Client: How can a binder grip a target helix that mixes greasy methionines and leucines with serine, threonine and glutamate? The target is an immunoglobulin V-set domain-containing protein from Salmoninae.

Its sequence is: MYILATAVCLLGFASAQKVTNLNSCLTKEQNLRMDCEYELTALSPVPTCTYNLENNVVGSTDPAMSPDPTFKNRGTVTIMEGSTTCRLNLTGLSDDKPKNFTCTIKQKETVSKSSIVEKKLLLPCSAWSEHGSMLMMTVTSLVLLLEAKWL

The starting 92-residue minibinder is: SDDEKEREMKAFMQGNLDILAELFPFHRDSMEVHRGMEELDERAERGEVSEEEYERRRAELERRMEPLRERLMGLAERFMMMTEAFMAVMAQ

Here is the predicted structure of the unmutated complex.
Amino acid sequence: MYILATAVCLLGFASAQKVTNLNSCLTKEQNLRMDCEYELTALSPVPTCTYNLENNVVGSTDPAMSPDPTFKNRGTVTIMEGSTTCRLNLTGLSDDKPKNFTCTIKQKETVSKSSIVEKKLLLPCSAWSEHGSMLMMTVTSLVLLLEAKWL
Amino acid sequence: SDDEKEREMKAFMQGNLDILAELFPFHRDSMEVHRGMEELDERAERGEVSEEEYERRRAELERRMEPLRERLMGLAERFMMMTEAFMAVMAQ
Repeated sequence: MYILATAVCLLGFASAQKVTNLNSCLTKEQNLRMDCEYELTALSPVPTCTYNLENNVVGSTDPAMSPDPTFKNRGTVTIMEGSTTCRLNLTGLSDDKPKNFTCTIKQKETVSKSSIVEKKLLLPCSAWSEHGSMLMMTVTSLVLLLEAKWL
Repeated sequence: SDDEKEREMKAFMQGNLDILAELFPFHRDSMEVHRGMEELDERAERGEVSEEEYERRRAELERRMEPLRERLMGLAERFMMMTEAFMAVMAQ
């Protein structure tokens, strides 16, 4: 009894679908980009991805999920080919108020993750580039050296 | 791979931000010790402190500097290790 019950529990835990990360940045075009990283337990059916601002649909890969009229033609959602990343590109983000975005991945299960976005706090998407990394390394090096001189 | 490099770039950026965030309280604490040394030196120039009292207080301030040096060395070591790991991934 214990071995069978234990085996069933372990098989159940190994089947979890989840969203592992939800990141945001600002593109050169001043659009909000969000990347939703997820894990799946099955190859089919093809997962769908939906982004919400609060309770309003911003965009989705599911054709049955129509965006709220305020986001029509502004929110493009794509599951990146060969990856487990769902990307939102949202145009026209104009105010700096905190906004709660939710990424929802649906396949066998429905899982989601939320993140609060403030436009004034967004880093450029280029900060994740090699040039951005070199710049940040230079800044950190200079601050460390100045503090060492101060002592 | 390109995916590994992208993940490493994000981690490296976050690590740099974390170190910079830790340097703010370090700078504040370091400024307090430096201010104390400046005040002690000024009082000594005005003859308000005996040579014995000056040496005692100077030694006390120097003892407070040692943990600050250790904190800065630790931050620098973290930065160097993180940068080395980053460079190794980028060279692939």

Consultant: It must cover nonpolar surface without stranding polar groups, and it brings two helices to the task. The structures are computed rather than measured, so every effect on binding is a prediction.

Client: What does asparagine in place of Phe12 do, on the binder's first helix?

Consultant: It is predicted to boost binding greatly. Asparagine keeps the ring's contacts with target Ser133 and Met137 and adds a hydrogen bond to Ser133, plausibly suiting that hydroxyl better. Binder Lys10 also gains salt bridges to target Asp35 and Glu37, so the benefit may extend beyond this position. This becomes the working design.

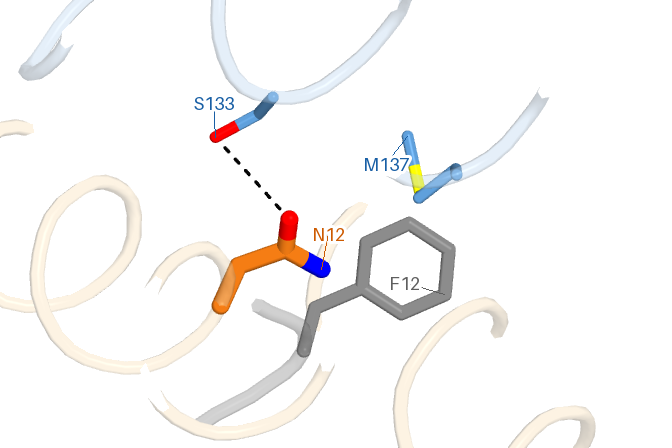
Asparagine (orange) in place of Phe12 (gray), with target Ser133 and Met137 in blue. In every panel, a dashed line is a polar contact in that particular model; only those that persist from model to model count as bonds in the text.

Client: And glutamate in place of Asp3, near that helix's start?

Consultant: The swap is predicted to be neutral. Aspartate grazes target Gly82 and Ser83, while the longer glutamate rests against Ser83, apparently to little effect. Asp3 stays.

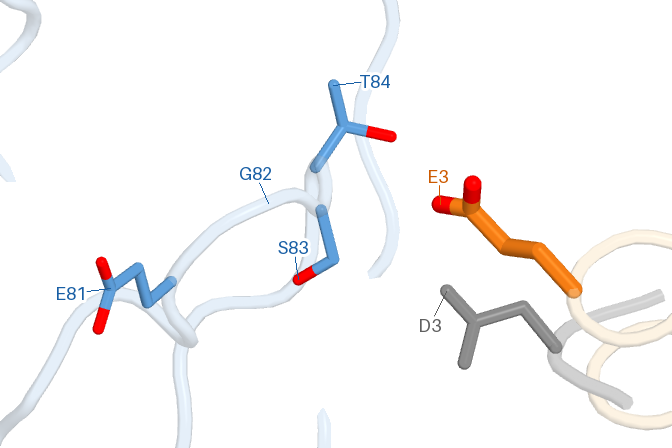
Glutamate in place of Asp3, near target Gly82 and Ser83.

Client: What about valine in place of Met9?

Consultant: This variant is superior by the score and is carried forward. Valine still meets target Ser129 and Glu130, though a backbone hydrogen bond to Ser133 goes. Binder Met13 and Leu17 gain contact with target Trp128, so the smaller side chain may let the first helix settle differently.

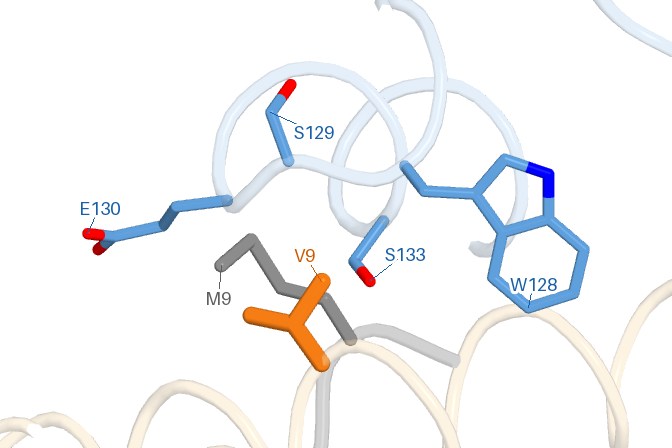
Valine in place of Met9, with target Trp128, Ser129, Glu130 and Ser133.

Client: Suppose we combine tyrosine in place of Asn16, valine in place of Leu17, tyrosine in place of Leu72 and asparagine in place of Met87?

Consultant: Together they are predicted to diminish binding, and none is kept. Position 16 loses its hydrogen bond to target Thr140, position 17 loses target Leu123 and Trp128, and position 87 leaves target Met134. Tyr72 gains a hydrogen bond to the target's Leu144 backbone, but the binder shifts and its Lys10 salt bridges break. No single swap can be blamed.

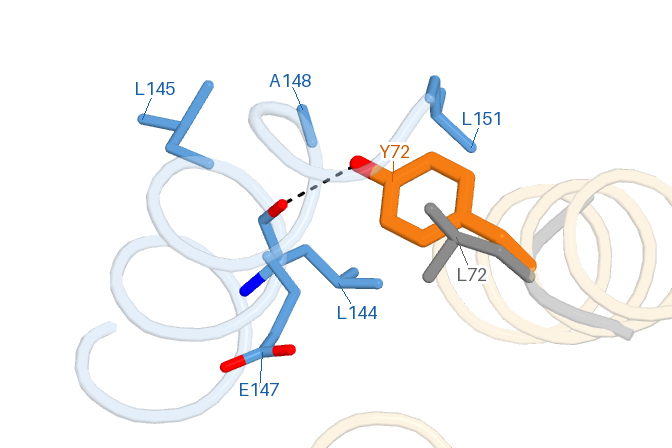
Tyrosine in place of Leu72 near target Leu144, Glu147, Ala148 and Leu151, with the old binder superimposed on the new pose.

Client: How about serine in place of Leu20, alanine in place of Arg63, histidine in place of Phe79 and serine in place of Thr83?

Consultant: The combination is predicted to be beneficial, and all four enter the working design. On the second helix, His79 keeps phenylalanine's contacts with target Met137, Thr140, Ser141 and Leu144, adding hydrogen bonds to Ser141 and the Met137 backbone. Ser20 gives up most of leucine's packing, Ser83 only brushes target Met137, and position 63 has no lasting contact either way. The new bonds are a plausible cause, but the credit belongs to the group.

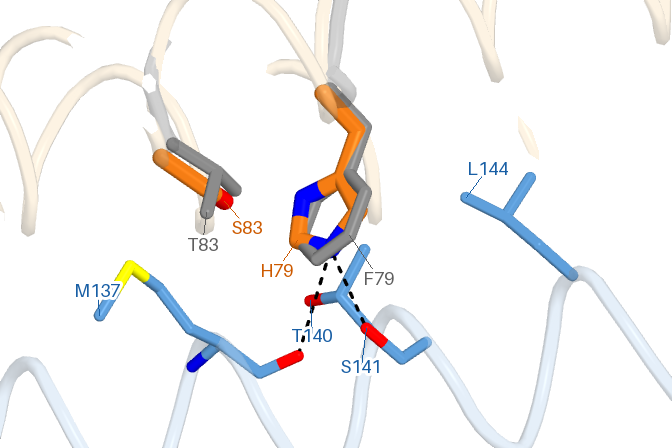
Histidine in place of Phe79 and serine in place of Thr83, with target Met137, Thr140, Ser141 and Leu144.

Client: What happens with asparagine in place of His34, on the first helix?

Consultant: It is predicted to be severely damaging. Histidine lies against target Trp150 and hydrogen-bonds to its backbone. Asparagine hardly reaches that residue, suggesting that polarity without the ring's size is insufficient. His34 stays.

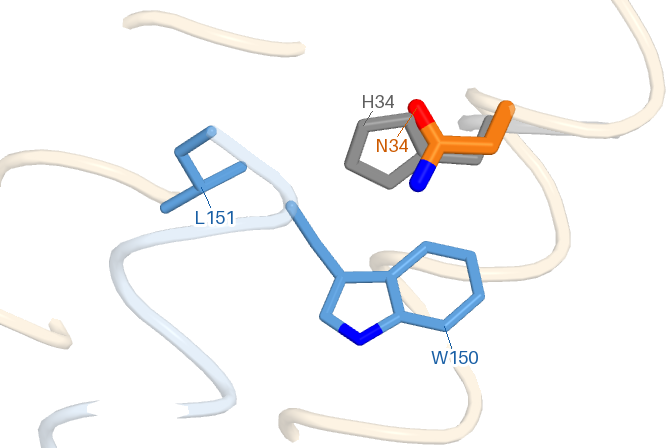
Asparagine in place of His34, beside target Trp150 and Leu151.

Client: And isoleucine in place of Met13?

Consultant: That is inferior by the score, so methionine remains. Both touch target Trp128, Gly132, Ser133 and Met136, but contacts elsewhere disappear, including binder Gln14 against Trp128. Branched isoleucine may fit less easily than flexible methionine.

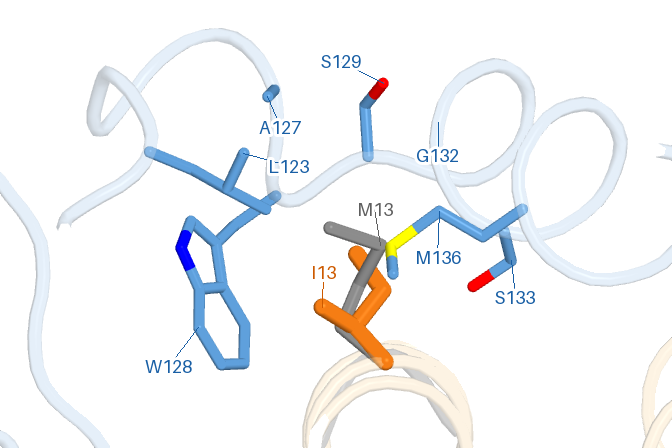
Isoleucine in place of Met13, among target Trp128, Gly132, Ser133 and Met136.

Client: What does methionine in place of His79 do?

Consultant: It is predicted to diminish binding sharply. Methionine still covers target Met137, Thr140 and Leu144, but loses Ser141 and the hydrogen bonds. That supports a polar role for His79, which is retained.

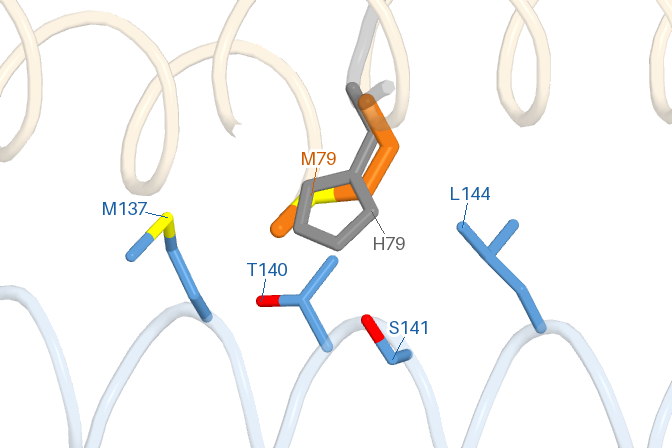
Methionine in place of His79, with target Met137, Thr140, Ser141 and Leu144.

Client: And histidine in place of Leu23, on the first helix?

Consultant: The swap is predicted to be tolerated, with no clear gain. Histidine keeps target Val143 and trades Leu144 for a hydrogen bond to Glu147, changes that may cancel. The working design keeps leucine.

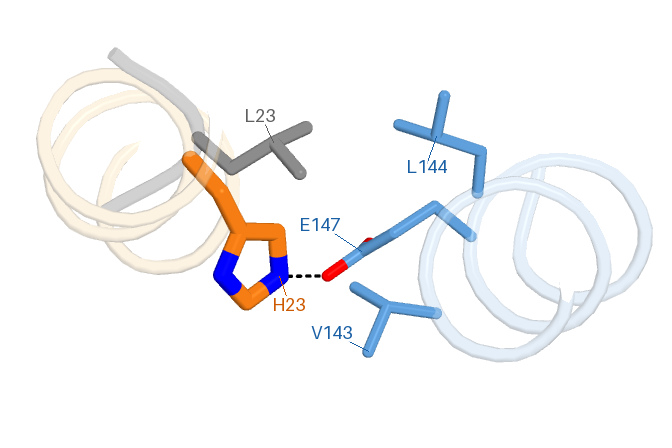
Histidine in place of Leu23, near target Val143, Leu144 and Glu147.

Client: What about leucine in place of Met13, phenylalanine in place of Asn16, arginine in place of His27 and asparagine in place of Leu75?

Consultant: This variant is far inferior by the score and is set aside. It has no reliable modelled placement, so its contacts are unknown. Disturbing the hydrogen bonds from Asn16 to target Thr140 and from His27 to target Glu147 could contribute.

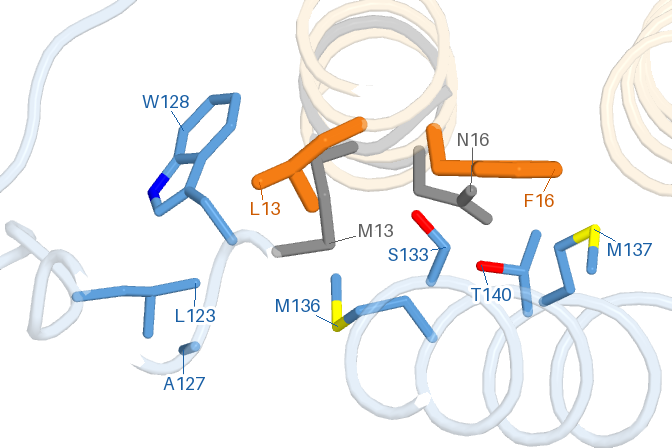
Leucine in place of Met13 and phenylalanine in place of Asn16, overlaid on the earlier pose near target Trp128, Met136 and Thr140.

Client: And isoleucine in place of Arg69, on the second helix?

Consultant: It is predicted to be strongly deleterious, so Arg69 stays. Arginine only skims target Leu151, yet the variant cannot be placed with confidence. The contacts do not explain this.

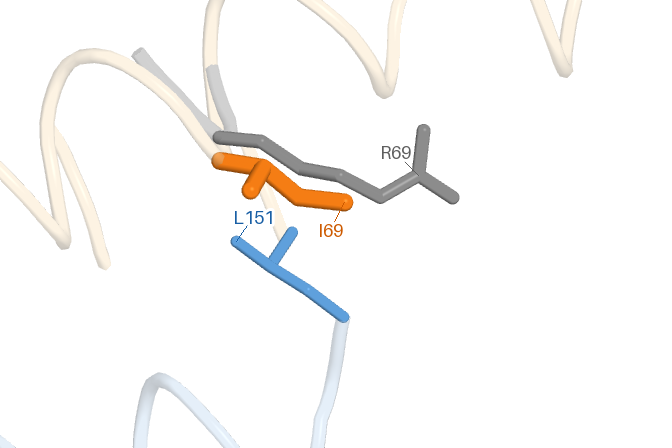
Isoleucine in place of Arg69, overlaid on the earlier pose beside target Leu151.

Client: Consider arginine in place of Leu17, arginine in place of Leu72, methionine in place of Leu75 and lysine in place of His79.

Consultant: That set is predicted to be highly damaging and is dropped. No dependable arrangement emerges. Leu17, Leu72 and His79 all meet largely nonpolar target surface, where burying charges is probably costly, though their effects cannot be separated.

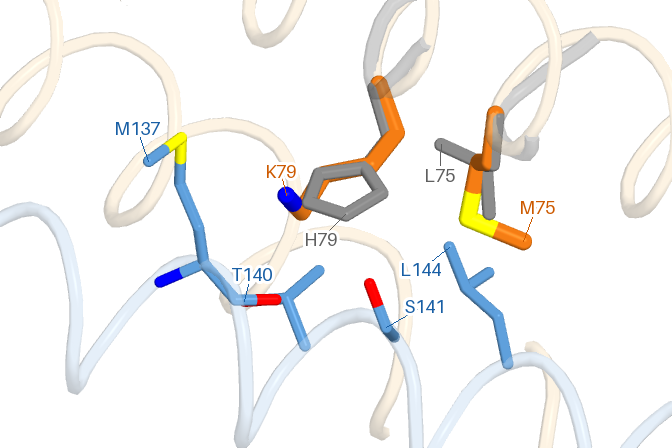
Lysine in place of His79 and methionine in place of Leu75, overlaid on the earlier pose with target Met137, Thr140, Ser141 and Leu144.

Client: What about phenylalanine in place of Leu17, alone?

Consultant: By the score, it is far inferior, and leucine stays. Leucine nestles among target Leu123, Trp128 and Met136. The ring may be too bulky there, but the variant's position is too uncertain to show a clash.

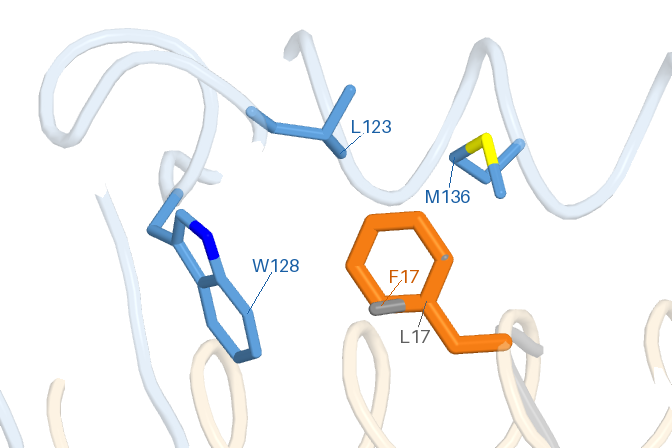
Phenylalanine in place of Leu17, overlaid on the earlier pose among target Leu123, Trp128 and Met136.

Client: And threonine in place of Ser83?

Consultant: This reversal is predicted to diminish binding. Threonine restores packing against target Met137, so added contact need not help. Ser83 is favored and kept, though the contacts do not reveal why.

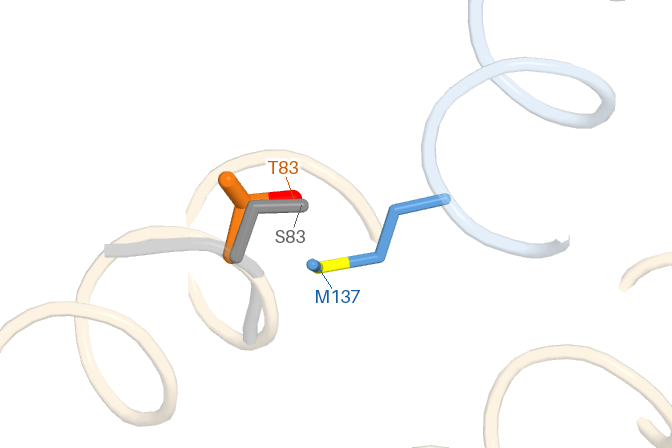
Threonine in place of Ser83, beside target Met137.

Client: What of arginine in place of Lys10, serine in place of His79, aspartate in place of Ser83 and threonine in place of Phe86?

Consultant: Together they are predicted to be very deleterious, and none is adopted. The modelled complex is unreliable. Shrinking His79 and Phe86 might uncover target Met137 while aspartate puts a charge beside it, and arginine might not reproduce the Lys10 salt bridges.

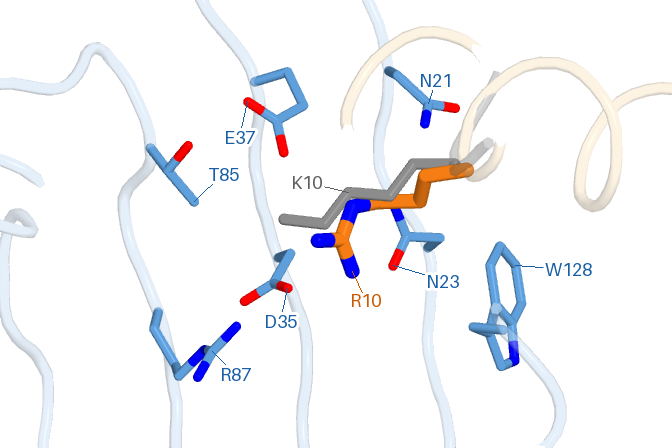
Arginine in place of Lys10, overlaid on the earlier pose near target Asp35, Glu37 and Arg87.

Client: Which design is best overall?

Consultant: The working design, far superior to the start by the score: SDDEKEREVKANMQGNLDISAELFPFHRDSMEVHRGMEELDERAERGEVSEEEYERRRAELEARMEPLRERLMGLAERHMMMSEAFMAVMAQ

It carries Val9, Asn12, Ser20, Ala63, His79 and Ser83, and its interface is predicted with confidence.

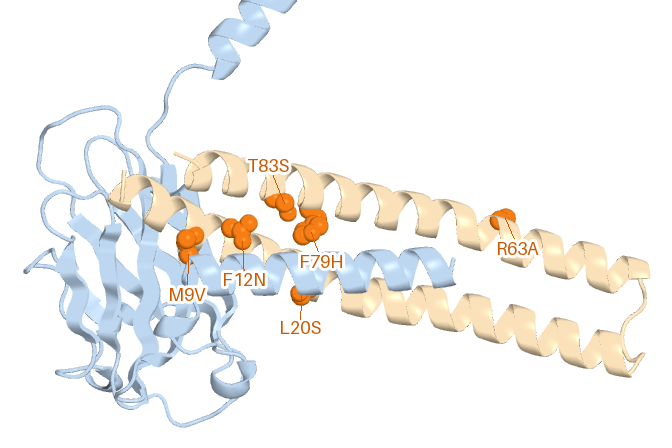
The final complex, with the target pale blue, the binder pale orange and side chains that differ from the start as orange spheres.

Client: So what does this target want from a binder?

Consultant: The predictions favor hydrogen-bonding side chains set within nonpolar packing. Binder Asn12, Asn16 and His79 pair with target Ser133, Thr140 and Ser141, while binder His27 and His34 engage target Glu147 and the Trp150 backbone. Around target Trp128, they favor compact Val9, flexible Met13 and medium-sized Leu17 on the binder, whose positive Lys10 faces target Asp35 and Glu37. On the second helix, Leu72 and Phe86 supply nonpolar cover, and small serine is preferred to threonine at position 83.

They argue against removing the hydrogen bonds of binder His34 or His79, putting isoleucine at 13 or phenylalanine at 17, and, less certainly, adding charge over nonpolar patches. Binder Arg69 also cautions against assuming that a residue with little target contact is free to change.